The target is a triacylglycerol lipase from Panagrolaimus, possibly a single domain of the enzyme, with this sequence: MQIKIRRLIEAVYNYTDSKVDIIAHSLGAAVSRKAILGGKCVDTNETIGDPLTFMIDTFISLAGVAYGAESCPIFLESCNEKNGFNCKSGFIHDINAPNYRYEGDYSYYIYSNDDLIIGKNCCGHFCPELKNATDKSEHNDQNHLTIVSKTIEIQYTMLTEHFVIKDEQKDPK

The binder is a nanobody (VHH) of 115 residues, which starts as: QVQLQESGGGLVQAGGSLRLSCAASGSIISIASTTWYRQAPGKQREWVATMNSDGVTQYASSVEGRFTLSRDNAKNTVYLQMNSLKPEDTAVYYCNLSRRKVNYWGQGTQVTVSS

A model of the two together, with the target as the first chain:
Amino acid sequence: MQIKIRRLIEAVYNYTDSKVDIIAHSLGAAVSRKAILGGKCVDTNETIGDPLTFMIDTFISLAGVAYGAESCPIFLESCNEKNGFNCKSGFIHDINAPNYRYEGDYSYYIYSNDDLIIGKNCCGHFCPELKNATDKSEHNDQNHLTIVSKTIEIQYTMLTEHFVIKDEQKDPK
Amino acid sequence: QVQLQESGGGLVQAGGSLRLSCAASGSIISIASTTWYRQAPGKQREWVATMNSDGVTQYASSVEGRFTLSRDNAKNTVYLQMNSLKPEDTAVYYCNLSRRKVNYWGQGTQVTVSS
């Protein structure tokens, strides 16, 4: 999964001769972060490559797995403590090990406090929090899926203006 | 229009050092990402190192520990300090400055490392 995402990023970057934007939903956020970070696979120790940070303009984690998923999803990926999305896993520790923003020039996370899939507490961390993010967009009354359509304008403004629309900070143009 | 000028290349013996400079014509270094690439004859362009606008640096594994990025915002210049140079570092080095998906390129500077 990470290798295929890397090849896509490289292909788009080389074809357009421009930095790439990424919007990643749910588990895709965690896998995409690893694809950008590079290094080695946590389970196989296979080399992924050098960081692709220089190719990325804006990264958006949309209801994303950052520190894990509180309910630990039962999708195709395992919730194991090695390469799974459990907050104790080696994979989750690996993608959160850097003490700097590596996902691109700008990074954002969008979440709902009522997202029961991602949840809130992941081994003492806020589950959807993207470490060292440029900014965030907090919502209520949205679930894991409805947050996608609810926040389309916010996503667009993050990509095009590098700005987060906020209720009390509506900036005039 | 931002213009970039690389300098500091030359001929050096293996084990030696060079410092490359990437000077911008405007006050843009503090708000842009600066990336060094290199290209040897007959090879694809290779990523070397990047400094983002916050001053965070990343290096290709082939140069990590030997090359260091720094910047001087007052002079609108990014520096690439290259130590412990090897013949395989021989290439034309290009500076790229990127902001809001707009790219500016310098003309390149030749680095030649002899054994």
């Amino acid at each position: 999964m990470q290798i295929k995402i890397r090849r896509l990023i490289e292909a788009v970057y080389n074809y357009t001769d421009s930095k790439v934007d990424i919007i990643a939903h749910s588990l895709g956020a965690a896998v995409s972060r690893k694809a950008i970070l590079g290094g080695k696979c946590v389970d196989t120790n296979e080399t992924i490559g050098d960081p692709l940070t220089f190719m990325i303009d804006t990264f958006i984690s949309l209801a994303g797995v950052a520190y894990g998923a509180e309910s630990c999803p039962i999708f195709l990926e395992s919730c194991n403590e090695k390469n799974g999305f459990n907050c104790k896993s080696g994979f989750i520790h690996d993608i959160n090990a850097p003490n700097y923003r590596y996902e691109g020039d700008y990074s954002y996370y969008i979440y709902s406090n009522d997202d029961l899939i991602i949840g809130k507490n992941c081994c003492g961390h806020f589950c959807p929090e993207l470490k060292n993010a440029t900014d965030k967009s907090e919502h209520n009354d949205q679930n894991h899926l409805t947050i996608v359509s609810k926040t389309i304008e916010i996503q667009y403004t993050m990509l095009t203006e590098h700005f987060v629309i906020k209720d009390e900070q509506k900036d005039p143009k | 229009q931002v213009q970039l000028q690389e300098s500091g290349g030359g001929l050096v013996q293996a084990g030696g050092s060079l410092r490359l400079s990437c000077a911008a014509s405007g006050s843009i270094i503090s708000i842009a990402s600066t990336t060094w690439y290199r290209q040897a004859p007959g090879k694809q362009r290779e990523w070397v190192a990047t400094m983002n606008s916050d001053g965070v640096t990343q290096y290709a594994s082939s140069v990590e520990g030997r090359f260091t990025l720094s910047r001087d915002n007052a002079k609108n210049t990014v520096y690439l300090q290259m130590n412990s140079l090897k013949p395989e570092d021989t290439a034309v080095y290009y500076c790229n400055l990127s902001r809001r998906k707009v790219n500016y390129w310098g003309q390149g500077t030749q680095v030649t490392v002899s054994s």

The site combines helical residues of the target (Tyr13, Thr53, Phe54), strand residues (Asp21, Tyr106) and loop residues, among them Lys19, Asp50, Pro51, Asp57, Tyr100, Arg101, Asp105 and His162. The starting nanobody meets it with all three CDRs and with its framework, whose Tyr37 and Trp47 lie against the target's Phe54. Residues are numbered sequentially along each chain, not by an antibody scheme.

Nothing here rests on binding measurements: every structure and every outcome is a prediction. Each variant carries one substitution and is compared with the parent sequence, the best design up to that point.

Ser98 to Ile, in CDR3, comes out behind in the prediction. The serine only grazes the target's Lys19, whereas the isoleucine rests against it, and the whole nanobody shifts. New contacts form, including a hydrogen bond from binder Thr35 to Lys19, but the binder's Tyr37, Trp47 and Val56 lose their packing with the target's Phe54, Pro51 and Tyr100, respectively. The branched, nonpolar side chain seems to gain local contact at the expense of the wider fit.

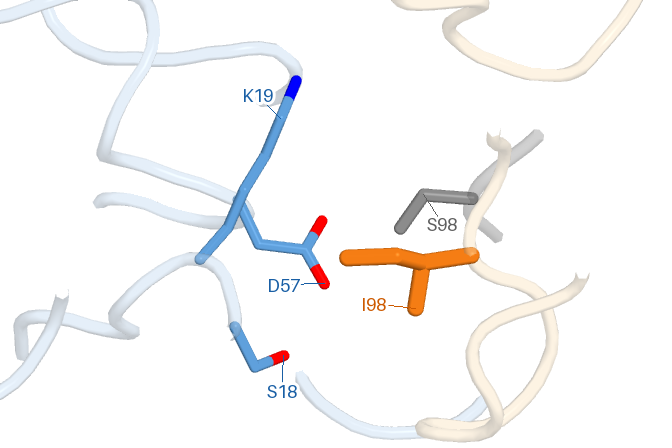
Ser98 to Ile near the target's Ser18, Lys19 and Asp57, with the old binder laid onto the new pose, the old side chain in gray, the new one in orange and target residues in blue. Each close-up shows one of several predicted models, with close polar atoms joined by dashes; only those that persist from model to model count as bonds in the text.

In CDR2, Asp54 to Gly is computed to be unfavorable. The aspartate forms a salt bridge with the target's Arg101, and glycine, having no side chain, keeps no steady contact with the target. The loss of that charge pair is the simplest explanation, although glycine may also loosen the loop.

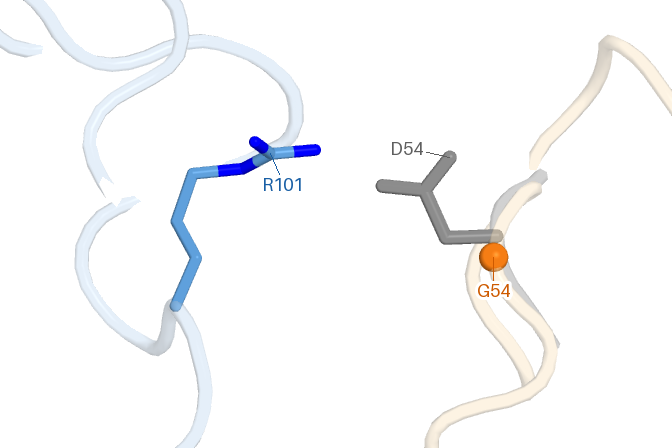
Asp54 to Gly, shown with the target's Arg101.

Arg100 to Ser, in CDR3, comes out ahead in the prediction. The long arginine only brushes the target's Asp57, Glu161 and His162, forming no salt bridge despite the acids nearby. Serine makes a hydrogen bond to His162. A short side chain with a well-placed hydroxyl apparently serves better than a flexible, charged one without a firm partner. Ser100 becomes part of the parent sequence.

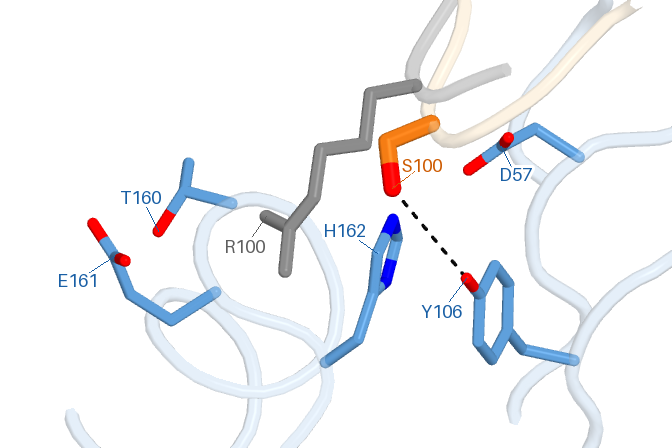
Arg100 to Ser among the target's Asp57, Tyr106, Thr160, Glu161 and His162.

At the neighboring CDR3 position, Arg99 to Asn is computed to be unfavorable. Neither residue does much directly: arginine is in marginal contact with the target's Tyr106, and asparagine with Asp105. The larger change is two residues along, where the binder's Lys101 loses its salt bridge to Asp21 and its packing against Asp57. Arg99 may therefore help hold the loop in a shape that delivers Lys101 to these acids.

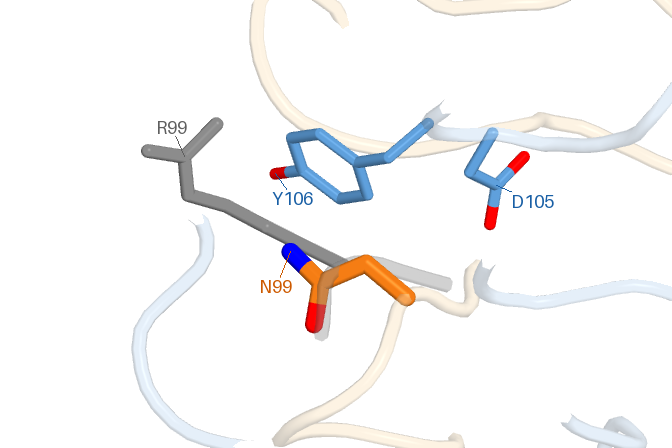
Arg99 to Asn beside the target's Asp105 and Tyr106.

Thr35 to Asp, in CDR1, falls far behind in the prediction. The threonine sits just within reach of the target's Phe54. Aspartate gains a salt bridge to Lys19, while the binder's Ser33 loses its hydrogen bond to Asp105. A carboxylate is costly to strip of water, and next to an aromatic patch the new charge pair probably cannot repay both that cost and the lost bond.

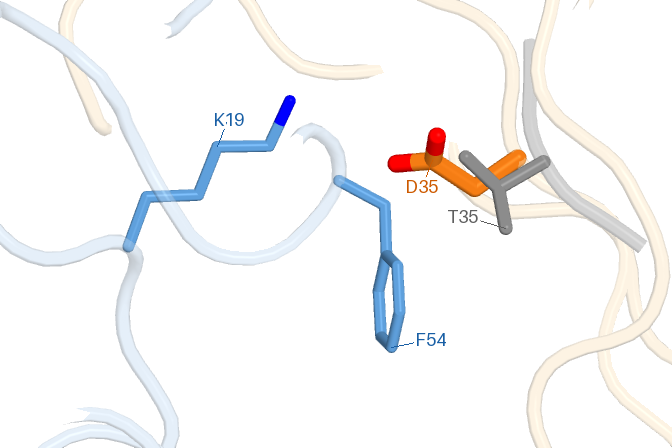
Thr35 to Asp with the target's Lys19 and Phe54.

The CDR2 substitution Val56 to Thr is computed to be strongly unfavorable. The two side chains have nearly the same shape, and both lie against the target's Tyr100, but threonine has a hydroxyl in place of a methyl group. The binder's Asp54 loses its salt bridge to Arg101, Ser33 trades its hydrogen bond to Asp105 for one to Lys19, and Gln58 comes to lie against Tyr100. A fully nonpolar contact with the ring may be what keeps the surrounding polar pairs aligned.

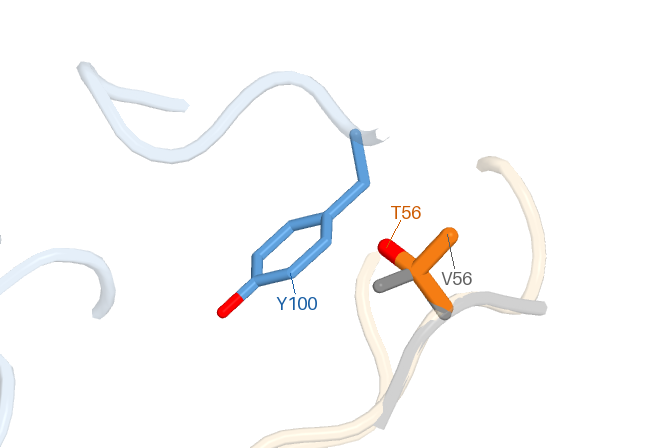
Val56 to Thr against the target's Tyr100.

With Thr35 to Phe, in CDR1, the variant comes out far behind in the prediction. Where threonine has a light contact with the target's Phe54, no contacts can be assigned to phenylalanine, because the complex no longer settles into a reliable arrangement. A rigid ring may be too bulky for this space, though there is no dependable structure to confirm it.

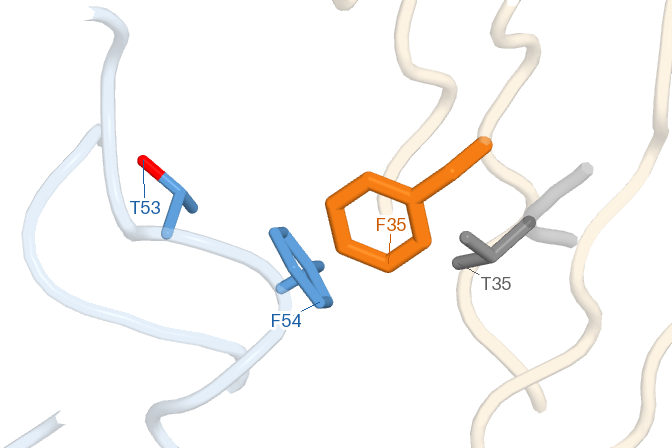
Thr35 to Phe, drawn with the target's Thr53 and Phe54.

Ser98 to Ala, in CDR3, is computed to be unfavorable. Serine lies at the edge of contact with the target's Lys19 and Asp105, and alanine keeps only the faint contact with Lys19. So small a difference explains little. Since isoleucine also fares worse here, a polar group may suit this charged neighborhood even without a steady hydrogen bond.

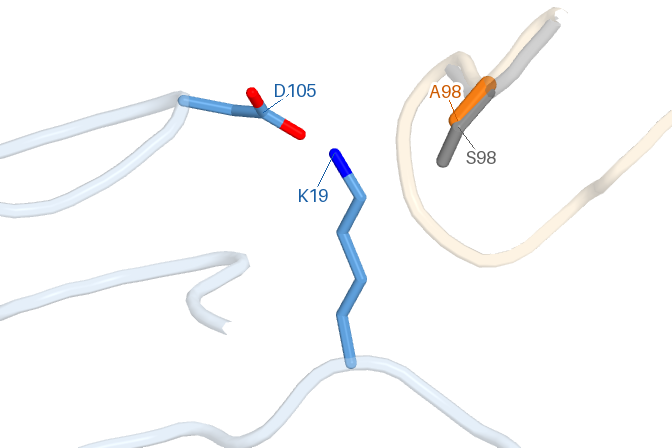
Ser98 to Ala near the target's Lys19 and Asp105.

The prediction puts Thr50 to Ala, in CDR2, far behind the parent sequence. Threonine packs against the target's Phe54, which the shorter alanine can hardly reach. The substitution probably leaves a gap beside the ring, in the nonpolar cluster that also includes the binder's Tyr37 and Trp47.

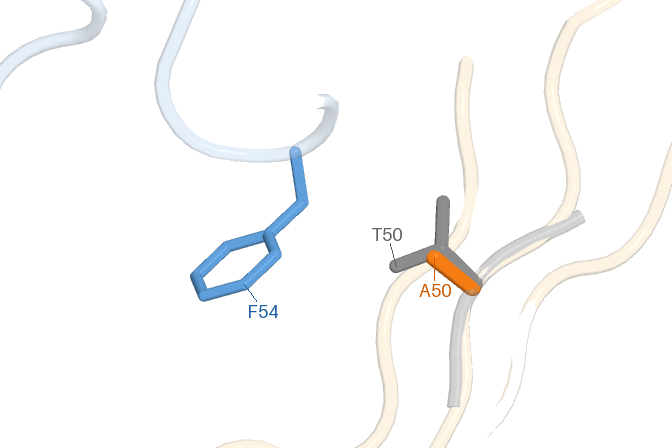
Thr50 to Ala next to the target's Phe54.

Asn52 to Glu, also in CDR2, comes out behind in the prediction. The asparagine makes glancing contact with the target's Arg101, which might seem a natural partner for an acid. The glutamate instead ends up close to the target's Asp105. Repulsion between the like charges is the likely cost, and a new hydrogen bond from binder Ser33 to Lys19 does not make up for it.

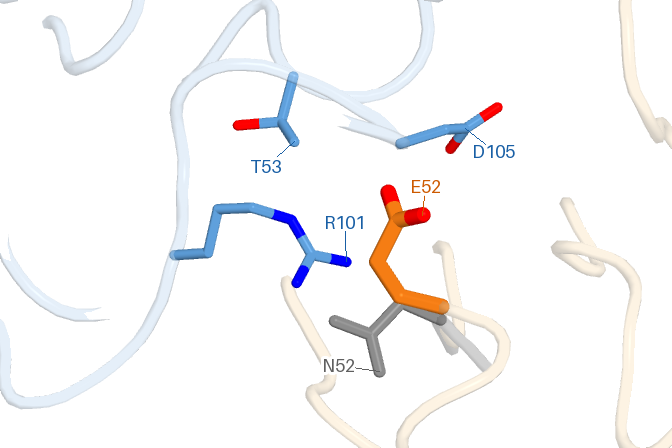
Asn52 to Glu among the target's Thr53, Arg101 and Asp105.

Thr50 to Phe, in CDR2, is computed to be favorable. Threonine meets only the target's Phe54, while the phenylalanine ring covers both Thr53 and Phe54. The binder's Thr35 now packs against Phe54 as well, and Ser33 adds a hydrogen bond to Lys19. The ring appears to fill space that threonine leaves open and to bring the neighboring residues into closer contact. Phe50 joins Ser100 in the parent sequence.

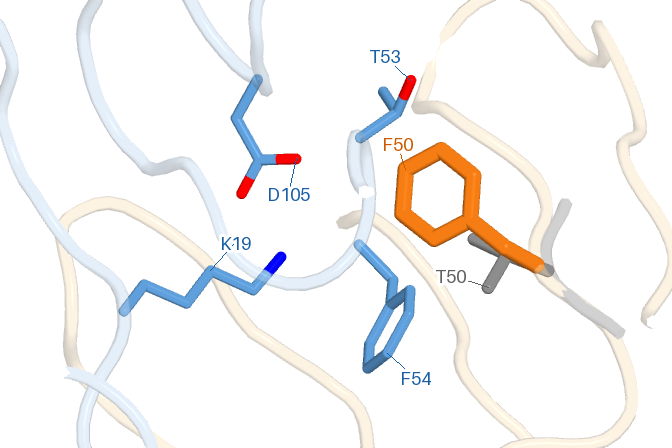
Thr50 to Phe with the target's Lys19, Thr53, Phe54 and Asp105.

From this new parent sequence, Phe50 to Val comes out far behind in the prediction. Valine retains contact with the target's Phe54 but gives up Thr53. Taken with the alanine and threonine results, this suggests that nonpolar character alone is not enough, and that position 50 needs the size and reach to span both helical residues.

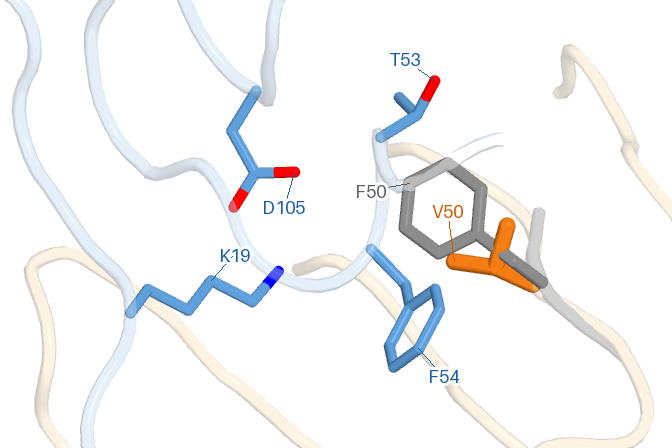
Phe50 to Val, shown with the target's Lys19, Thr53, Phe54 and Asp105.

Ser98 to Asn, in CDR3, is computed to be about neutral. In the current parent sequence the serine rests against the target's Lys19, and asparagine does the same. Both are small and polar, which fits the idea that polarity matters here, although isoleucine and alanine are judged against earlier parents. Serine stays.

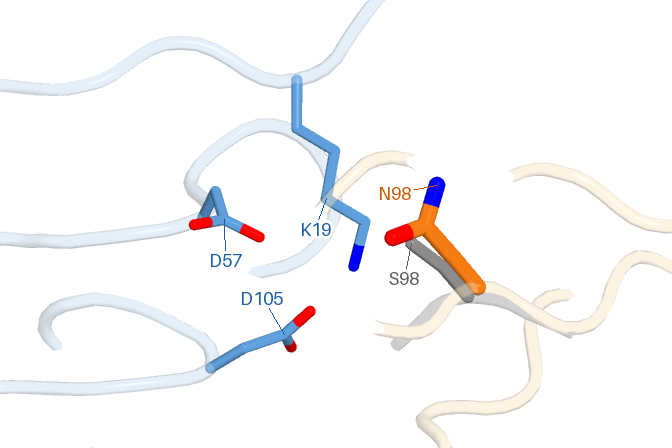
Ser98 to Asn near the target's Lys19, Asp57 and Asp105.

In CDR1, Thr35 to Met comes out roughly level in the prediction. Methionine keeps the threonine's packing against the target's Phe54 and extends to Lys19, with no net benefit. Being uncharged and flexible, it can presumably adapt where aspartate and phenylalanine cannot, though those two are tried without Phe50. The parent sequence keeps threonine.

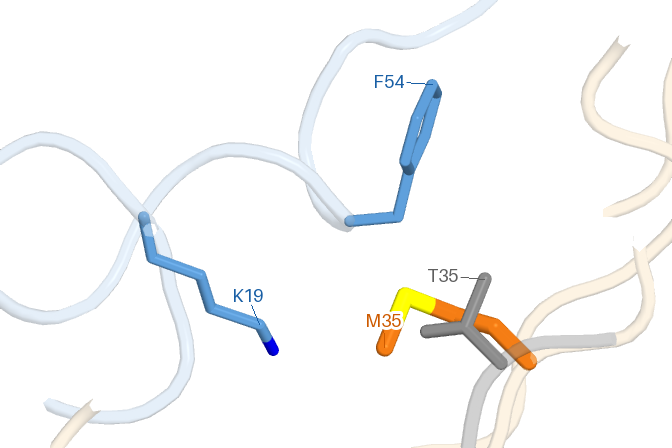
Thr35 to Met with the target's Lys19 and Phe54.

Ser100 to Leu, in CDR3, is computed to be unfavorable. By now the serine hydrogen-bonds to the target's Tyr106 as well as His162, whereas leucine merely leans on His162. The binder's Lys101 also rearranges, exchanging its backbone hydrogen bond to Asp57 for a salt bridge with that residue and a hydrogen bond to the backbone of Leu159. With both arginine and leucine behind serine, the position seems to call for a small hydrogen-bonding group.

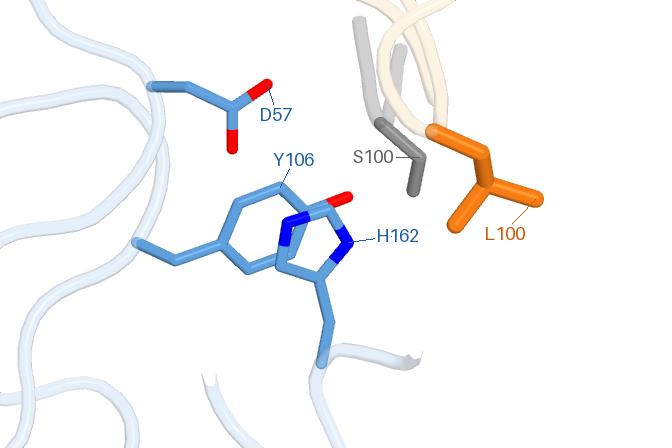
Ser100 to Leu beside the target's Asp57, Tyr106 and His162.

Lys101 to Tyr, in CDR3, comes out far behind in the prediction. Lysine forms a salt bridge with the target's Asp21, lies along Asp57 and makes a backbone hydrogen bond to it. Tyrosine touches and hydrogen-bonds to Asp21, but the charge pairing and the contacts with Asp57 are gone. A neutral hydroxyl is probably a poor replacement for a positive charge between two acids.

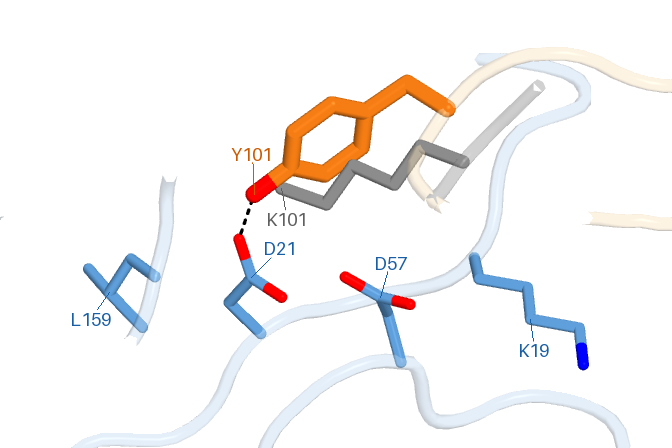
Lys101 to Tyr among the target's Lys19, Asp21, Asp57 and Leu159.

The best design overall carries Thr50 to Phe and Arg100 to Ser. It comes out ahead of the starting nanobody in the prediction, and its interface is modelled with confidence. Its sequence is: QVQLQESGGGLVQAGGSLRLSCAASGSIISIASTTWYRQAPGKQREWVAFMNSDGVTQYASSVEGRFTLSRDNAKNTVYLQMNSLKPEDTAVYYCNLSRSKVNYWGQGTQVTVSS

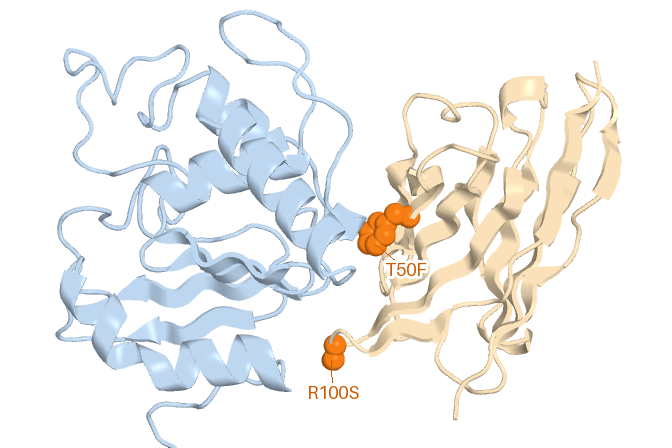
The whole final complex, with the target in pale blue, the binder in pale orange and the side chains that differ from the start, Phe50 and Ser100, as orange spheres.

On this target, the predictions favor a binder that encloses Phe54 in close packing and surrounds it with matched polar contacts. The packing comes from a large aromatic side chain at binder position 50, which also covers Thr53, together with Tyr37, Trp47 and an uncharged threonine or methionine at 35. Nonpolar Val56 suits the target's Tyr100. Among the polar contacts, the predictions favor an acid at binder position 54 for the target's Arg101, a lysine at 101 for Asp21 and Asp57, and a serine at 100 for Tyr106 and His162. They also favor a small polar residue at 98 and the retention of Arg99, which may support the loop. In the final model, the binder's Ser33 bonds to Lys19 and Asp105, Arg45 pairs with Asp17, Gln58 bonds to Thr53 and Ser61 to Asp50, though no variant tests these positions.

The predictions disfavor a small side chain at 50, an acid or an aromatic ring at 35, an acid at 52 near the target's Asp105, a hydroxyl at 56, nonpolar residues at 98 or 100, and removal of the charge at 54 or 101. They also caution against judging a substitution by its new contact alone, since a salt bridge or extra packing at one position can come with the loss of better contacts elsewhere.